# Mutating a nanobody against ribosomal protein uL18

The target was the bacterial large ribosomal subunit protein uL18: MISTKRAEIRSLRRRLRVKKRLKGTAERPRLVVFRSNKQIYAQLVNDQAGKVLTGCSSLTEELKPQIKNGMKKVEVSKLVGQVLADKAKAKGINQVVFDRSLYLYHGRVKALAEGAREGGLKF

The starting binder was a 115-residue nanobody: EVQLVESGGGLVQAGESLRLSCAASGSISSALAVGWYRQPPGKQREGVAAIILGDDLEYAESVKGRFAISKANAKNTVYLQMNSLRPEDTAVYYCKVLLGGQYYWGQGTQVTVSS

Co-folded model of the target and the binder:
Amino acid sequence: MISTKRAEIRSLRRRLRVKKRLKGTAERPRLVVFRSNKQIYAQLVNDQAGKVLTGCSSLTEELKPQIKNGMKKVEVSKLVGQVLADKAKAKGINQVVFDRSLYLYHGRVKALAEGAREGGLKF
Amino acid sequence: EVQLVESGGGLVQAGESLRLSCAASGSISSALAVGWYRQPPGKQREGVAAIILGDDLEYAESVKGRFAISKANAKNTVYLQMNSLRPEDTAVYYCKVLLGGQYYWGQGTQVTVSS
């Protein structure tokens, strides 16, 4: 009983530390990725203010002329990351905390993150 | 491949204005982003202004109301109008373009604002 209670307390403390680390601020917002089979979307979130600071998606009308026929989903995801980074850098945002809680870090999610890093975001 | 060349930098007194130009060697009309960055002495490069997705103008808080970015597609040129310059604006200014999934950078132009 005492051992089980200590394990529960350590688990709770671990979850609270992760939740605190993922909390977005104006200076270091949370980068959140959403994806479906066909589309990908990313936002920078200031959790302290309850605000979405900026975002970009593969559905953005302006990206359609830039995307070549037959472009792979991972290549599109990289473009989304690059545009997001340019928006962020222009606003003075240089670093983010990447929220990996929804998806494994590979494929399109990884490509988006790589595009964001290439555009100058630190995480 | 696109080459970018900045010009218009120089030495000015606080309160004066400068206009920077970034000439591209080819068309930038389809660029997803064009922008200006600066590297102050001893500091990391930071964003100043950008045109995102053709019509979304973004500015760093420290330059809002003083700086204006524009693009002339017919001339393949990006501009940065810098008004009410302060000593803190002293930096090497760089042009950056996101085109075809690739970033292109100019070599930079020095802006020095004396007090």
């Amino acid at each position: 009983m005492i051992s089980t209670k200590r394990a529960e307390i350590r688990s709770l403390r671990r979850r609270l530390r992760v939740k605190k680390r993922l909390k977005g601020t104006a200076e270091r917002p949370r980068l959140v990725v959403f994806r479906s089979n066909k589309q990908i979307y990313a936002q920078l979130v200031n959790d302290q203010a309850g605000k979405v600071l900026t975002g970009c998606s593969s559905l953005t009308e302006e990206l359609k002329p830039q995307i070549k026929n037959g472009m792979k989903k991972v290549e599109v995801s990289k473009l989304v990351g690059q545009v997001l980074a340019d928006k962020a850098k222009a606003k003075g945002i240089n670093q983010v905390v990447f929220d990996r809680s929804l998806y494994l870090y590979h494929g399109r999610v990884k490509a988006l993150a790589e595009g964001a890093r290439e555009g100058g975001l630190k995480f | 491949e696109v080459q970018l060349v900045e010009s218009g930098g120089g030495l000015v007194q606080a309160g004066e204005s400068l206009r920077l130009s970034c000439a591209a060697s080819g068309s930038i009309s389809s660029a997803l982003a064009v922008g200006w960055y600066r590297q102050p002495p001893g500091k990391q490069r930071e964003g100043v202004a950008a045109i995102i997705l053709g019509d979304d103008l973004e500015y760093a808080e420290s330059v809002k109301g003083r700086f204006a970015i524009s693009k002339a597609n017919a001339k393949n040129t990006v501009y940065l109008q810098m008004n009410s310059l302060r000593p803190e604006d002293t930096a090497v200014y760089y042009c950056k373009v996101l085109l075809g999934g690739q970033y292109y950078w100019g070599q930079g132009t020095q802006v020095t604002v004396s007090s």

The site lay mainly on target helices, around E62, L63, the stretch from Q82 to K91, and E118 and G119. All three CDR loops and part of the framework touched it. Numbering is sequential along each chain and follows no antibody scheme.

All structures and binding outcomes here were computed, and none was measured. Each candidate was made from the running best, initially the starting design, and only improvements were carried forward.

## Candidate 1: S30→N and L32→I

In CDR1, S30 had no steady contact, while L32 rested against target L63 and V83. Together, the mutations decreased predicted affinity. No reliable pose emerged to show which was responsible.

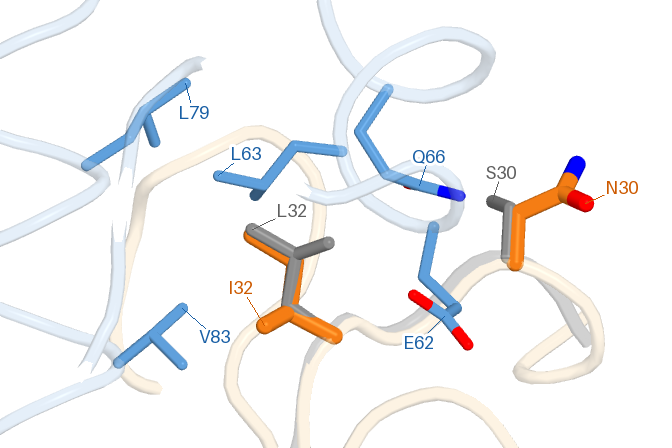
S30→N and L32→I overlaid on the earlier pose near target L63, Q66 and V83, with old side chains gray, new ones orange and target residues blue. Dashes in these pictures mark polar contacts in a single prediction; a bond that most other predictions lack is treated as absent in the text.

## Candidate 2: G101→V and Q102→K

In CDR3, the G101 backbone hydrogen-bonded to target Q82, while Q102 had no lasting partner. The pair was predicted to make the binder inferior to the running best. Its placement was uncertain, though branched valine may have restricted the loop's shape.

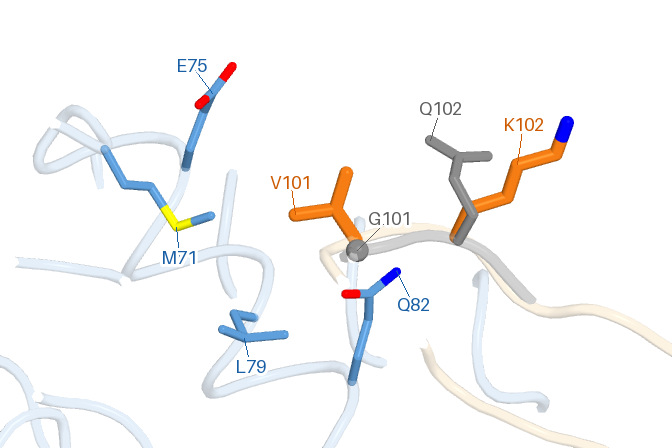
G101→V and Q102→K near target M71, E75, L79 and Q82.

## Candidate 3: I52→L and Y103→R

I52 in CDR2 lay against target D86 and K87. Y103 in CDR3 touched target Q82, D86, E118 and G119, hydrogen-bonding to D86 and the Q82 backbone. The mutant was expected to bind less avidly than the running best. It had no dependable pose, perhaps because the well-connected tyrosine was gone.

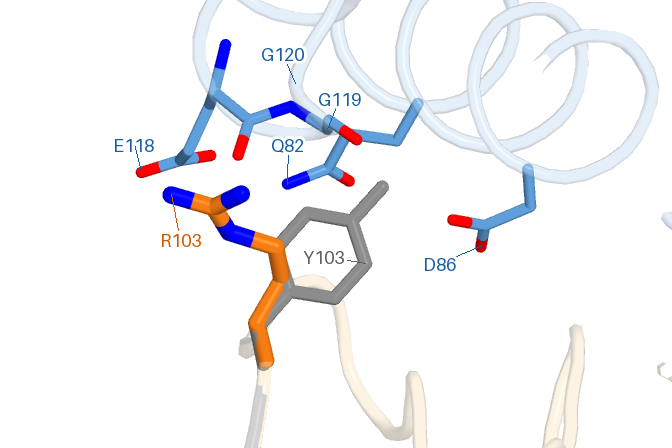
Y103→R overlaid on the earlier pose beside target Q82, D86, E118 and G119.

## Candidate 4: A50→W and L98→H

A50 in CDR2 grazed target A90, and L98 in CDR3 leaned on target Q82. The double change lowered computed affinity, and the binder could not be placed reliably. Tryptophan may have been too bulky, but this pair alone could not establish that.

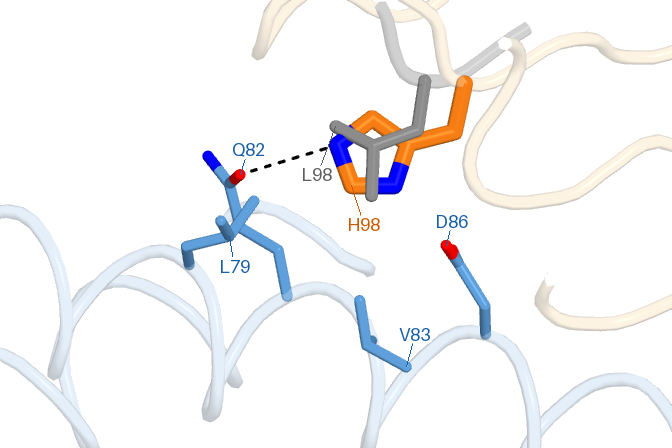
L98→H beside target L79, Q82, V83 and D86.

## Candidate 5: K96→R and L98→H

K96 in CDR3 formed a salt bridge with target D86 and a hydrogen bond to the target's G119 backbone, while L98 touched target Q82. In predicted binding, this pair made the binder far superior, and it became the running best.

R96 preserved both of lysine's interactions, and H98 both packed against and hydrogen-bonded to target Q82 and D86. Elsewhere, binder L53 gained contact with target L63, while binder L32 left target L63 and V83. Histidine plausibly suited this polar patch because its ring offers hydrogen bonds that leucine's side chain cannot. Neither mutation was tested alone, so the credit belonged to the pair.

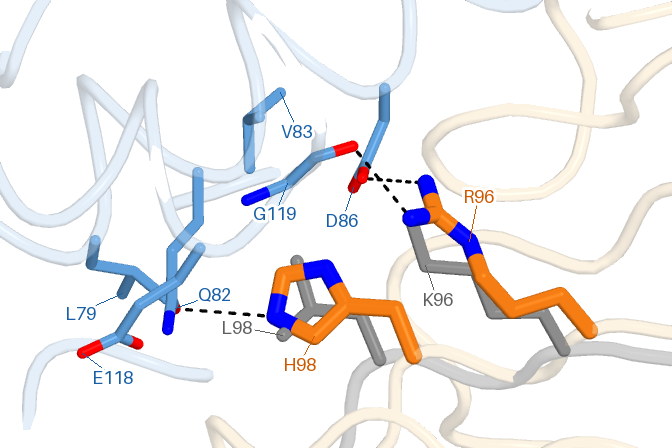
K96→R and L98→H with target Q82, D86, E118 and G119.

## Candidate 6: G101→S

Binder G101 still bonded to target Q82 through its backbone. The serine mutant was expected to bind more avidly and became the running best. S101 made the same bond, so the contacts did not explain the gain. A small residue less flexible than glycine may have steadied the loop.

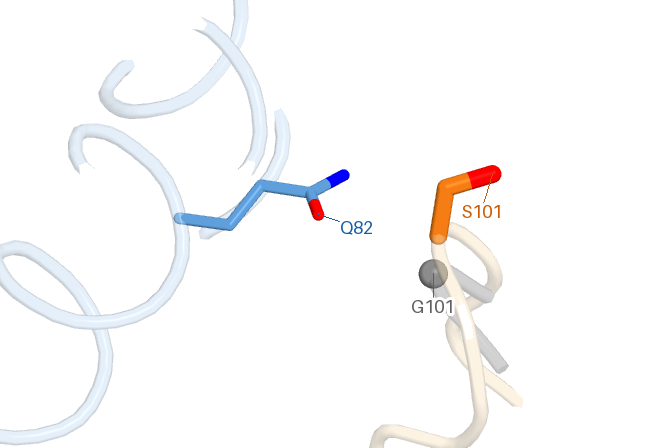
G101→S next to target Q82.

## Candidate 7: A50→M

Binder A50 only brushed target A90. Changing it to methionine reduced modelled affinity. M50 reached target D86 and binder L32 regained target V83, but binder Y103 lost its packing against D86. A larger residue at position 50 probably disturbed that arrangement, which would also fit the earlier tryptophan result.

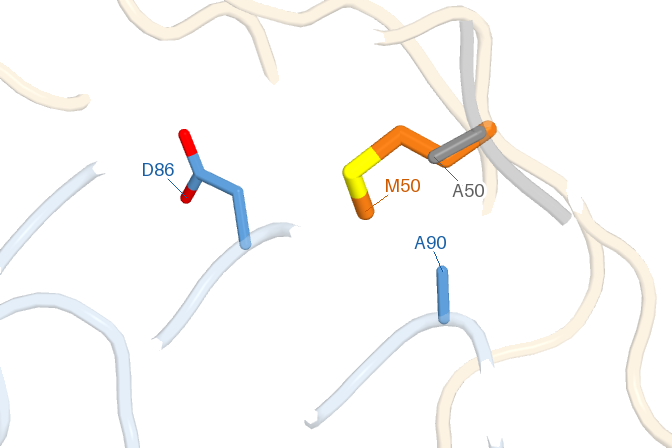
A50→M near target D86 and A90.

## Candidate 8: Y103→R

Binder Y103 spanned target Q82, D86, E118 and G119. On its own, arginine was predicted to leave the binder far inferior to the running best, with no trustworthy pose. A positive charge might seem suited to two acidic neighbours, but it apparently could not replace tyrosine's flat ring and hydroxyl.

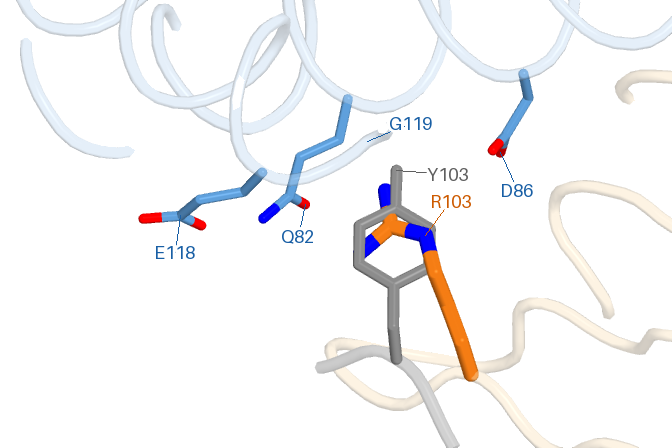
Y103→R among target Q82, D86, E118 and G119.

## Candidate 9: L32→K and H98→Y

Binder L32 now rested on target Q66, and H98 hydrogen-bonded to target Q82 and D86. The mutant was expected to bind far less avidly than the running best. Its pose was unresolved. Tyrosine may have been too long to reproduce histidine's bonds, although the lysine could also have contributed.

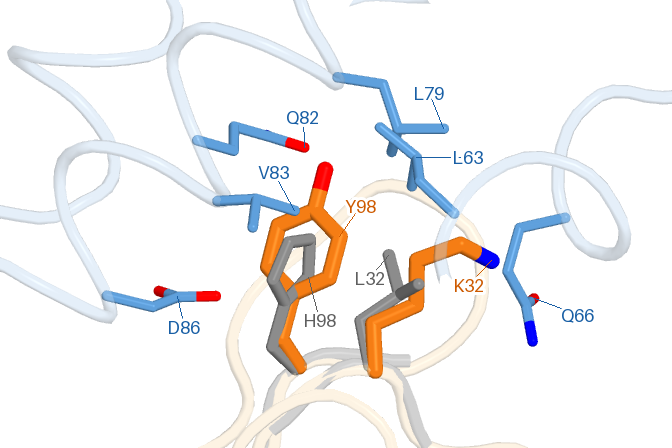
L32→K and H98→Y overlaid on the earlier pose near target Q66, Q82 and D86.

## Candidate 10: I52→Y and S101→H

Binder I52 contacted target D86 and K87, while the S101 backbone bonded to target Q82. These changes sharply decreased predicted affinity and left no convincing pose. Both enlarged a side chain at the interface, so crowding at either was possible.

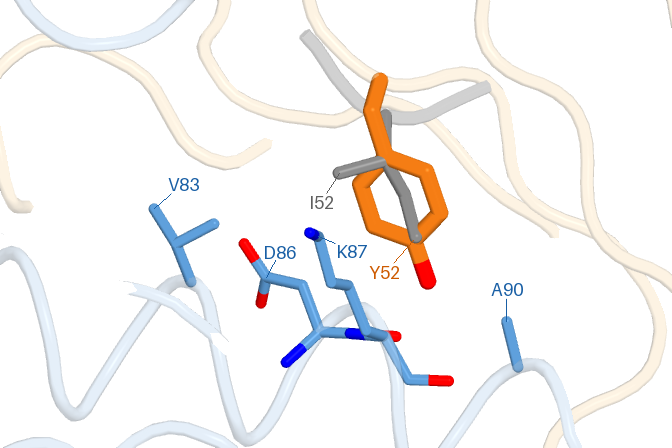
I52→Y overlaid on the earlier pose beside target V83, D86, K87 and A90.

## Candidate 11: L32→N and Y59→S

Binder L32 lay against target Q66, and Y59 in CDR2 skimmed target A90 and K91. The pair made the binder superior in computed binding, giving a new running best. N32 and S59 kept the same contacts, leaving the gain unexplained. Polar side chains may have suited these spots, but their separate effects were unknown.

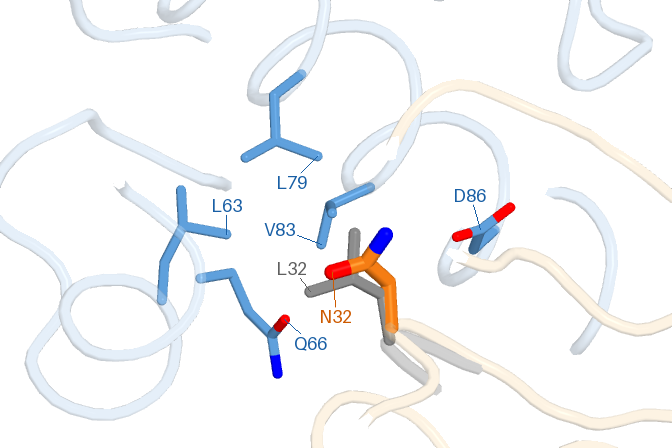
L32→N near target L63, Q66 and V83.

## Candidate 12: R96→I

Binder R96 held the salt bridge to target D86 and the hydrogen bond to the target's G119 backbone. The isoleucine mutant was expected to bind much less avidly than the running best. I96 made no stable target contact. Short and nonpolar, it could supply neither interaction, which likely explained the loss.

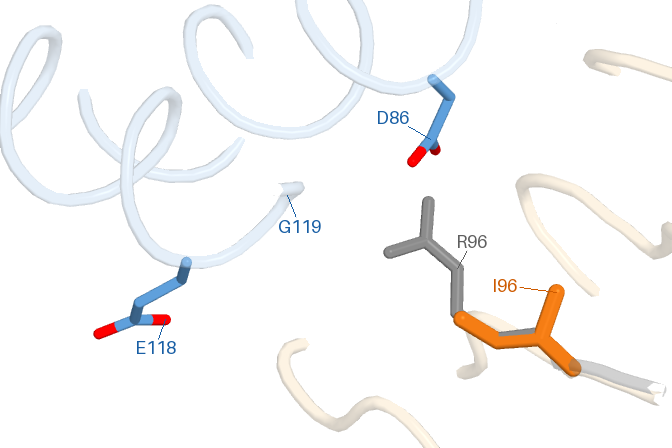
R96→I with target D86, E118 and G119.

## Candidate 13: E58→W and Y103→H

E58 in CDR2 touched target A90 and formed a salt bridge with target K91, while Y103 retained its network around target D86. The mutations greatly reduced modelled affinity, and no reliable pose was found. Removing the negative charge, shortening the aromatic residue, or both could have been responsible.

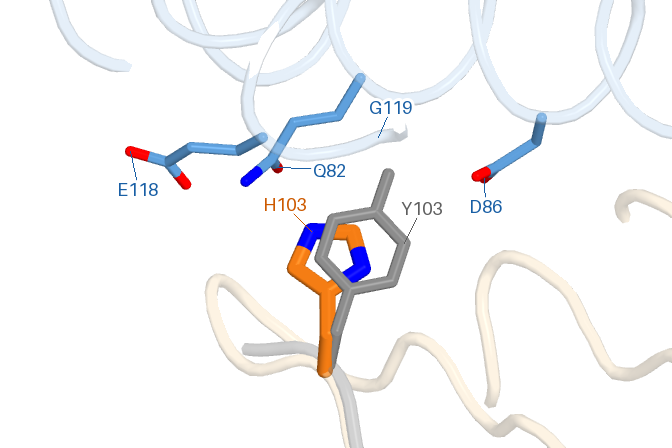
Y103→H overlaid on the earlier pose beside target Q82, D86, E118 and G119.

## Candidate 14: S30→L and S59→W

By now the binder's S30 backbone hydrogen-bonded to target Q66, while S59 lightly touched target A90 and K91. The pair was predicted to make the binder inferior to the running best. L30 merely grazed Q66, and W59 gained no contact despite its size. The lost hydrogen bond was a plausible cause, though neither mutation was isolated.

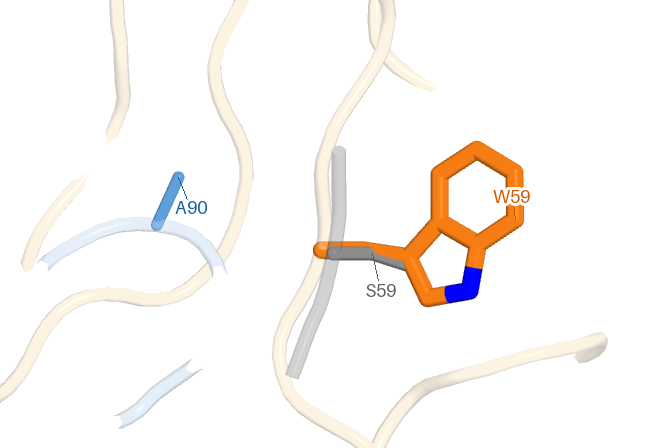
S59→W near target A90.

## Candidate 15: A33→Y and R96→E

A33 in CDR1 sat against target D86, the salt-bridge partner of binder R96. The mutant was expected to bind far less avidly than the running best and could not be placed with confidence. Glutamate probably repelled D86, and tyrosine may have added crowding.

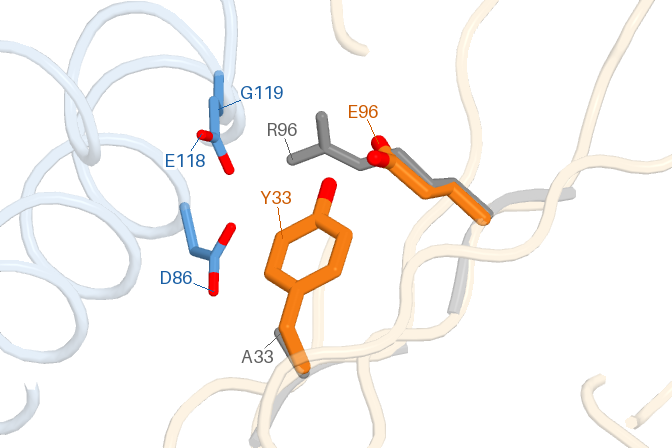
A33→Y and R96→E overlaid on the earlier pose near target D86, E118 and G119.

## Candidate 16: L53→N and Y103→L

L53 in CDR2 covered target E62, L63 and V83, while Y103 hydrogen-bonded to target Q82 and D86. The changes steeply lowered predicted affinity, leaving the pose uncertain. Asparagine may have matched the partly hydrophobic patch poorly, and leucine lacked tyrosine's ring and hydroxyl.

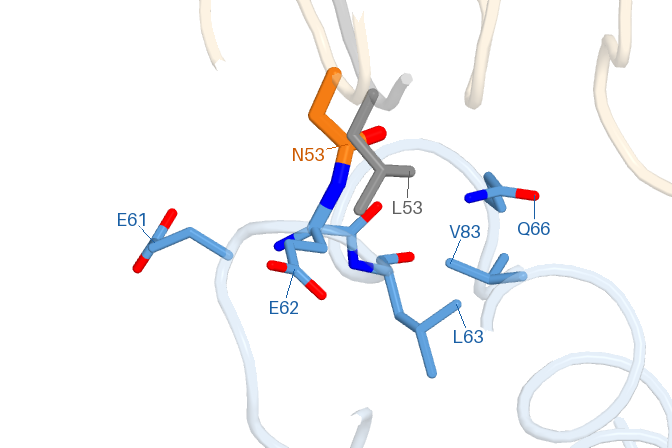
L53→N near target E62, L63, Q66 and V83.

## The resulting design

Candidate 11 was the overall best, with far better predicted binding than the start. It carried L32→N, Y59→S, K96→R, L98→H and G101→S.

Its sequence was: EVQLVESGGGLVQAGESLRLSCAASGSISSANAVGWYRQPPGKQREGVAAIILGDDLESAESVKGRFAISKANAKNTVYLQMNSLRPEDTAVYYCRVHLGSQYYWGQGTQVTVSS

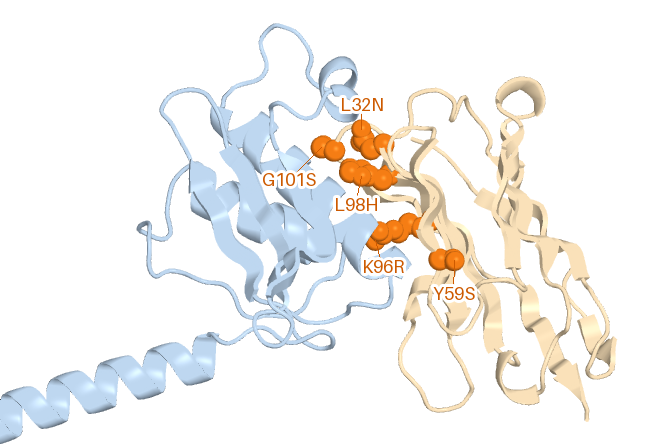
The whole final complex, with the target pale blue, the binder pale orange and side chains that differ from the start as orange spheres.

## What this target wants from a binder

The predictions favored a CDR3 that surrounded target Q82 and D86 with complementary groups: a long, positive side chain at 96, hydrogen-bonding histidine at 98 and tyrosine at 103. Single mutations supported the roles of R96 and Y103 most directly, and favored serine over glycine at 101.

Around that core, the preferred binder kept small A33 and hydrophobic I52 against target D86, L53 on target L63 and V83, and acidic E58 opposite target K91. It also had polar residues at 32 and 59. These positions were changed only in pairs, so their individual needs were less certain.

The predictions argued against removing the positive charge at 96, replacing Y103 or enlarging A50. Bulkier residues around the core brought no predicted gain in the combinations tried.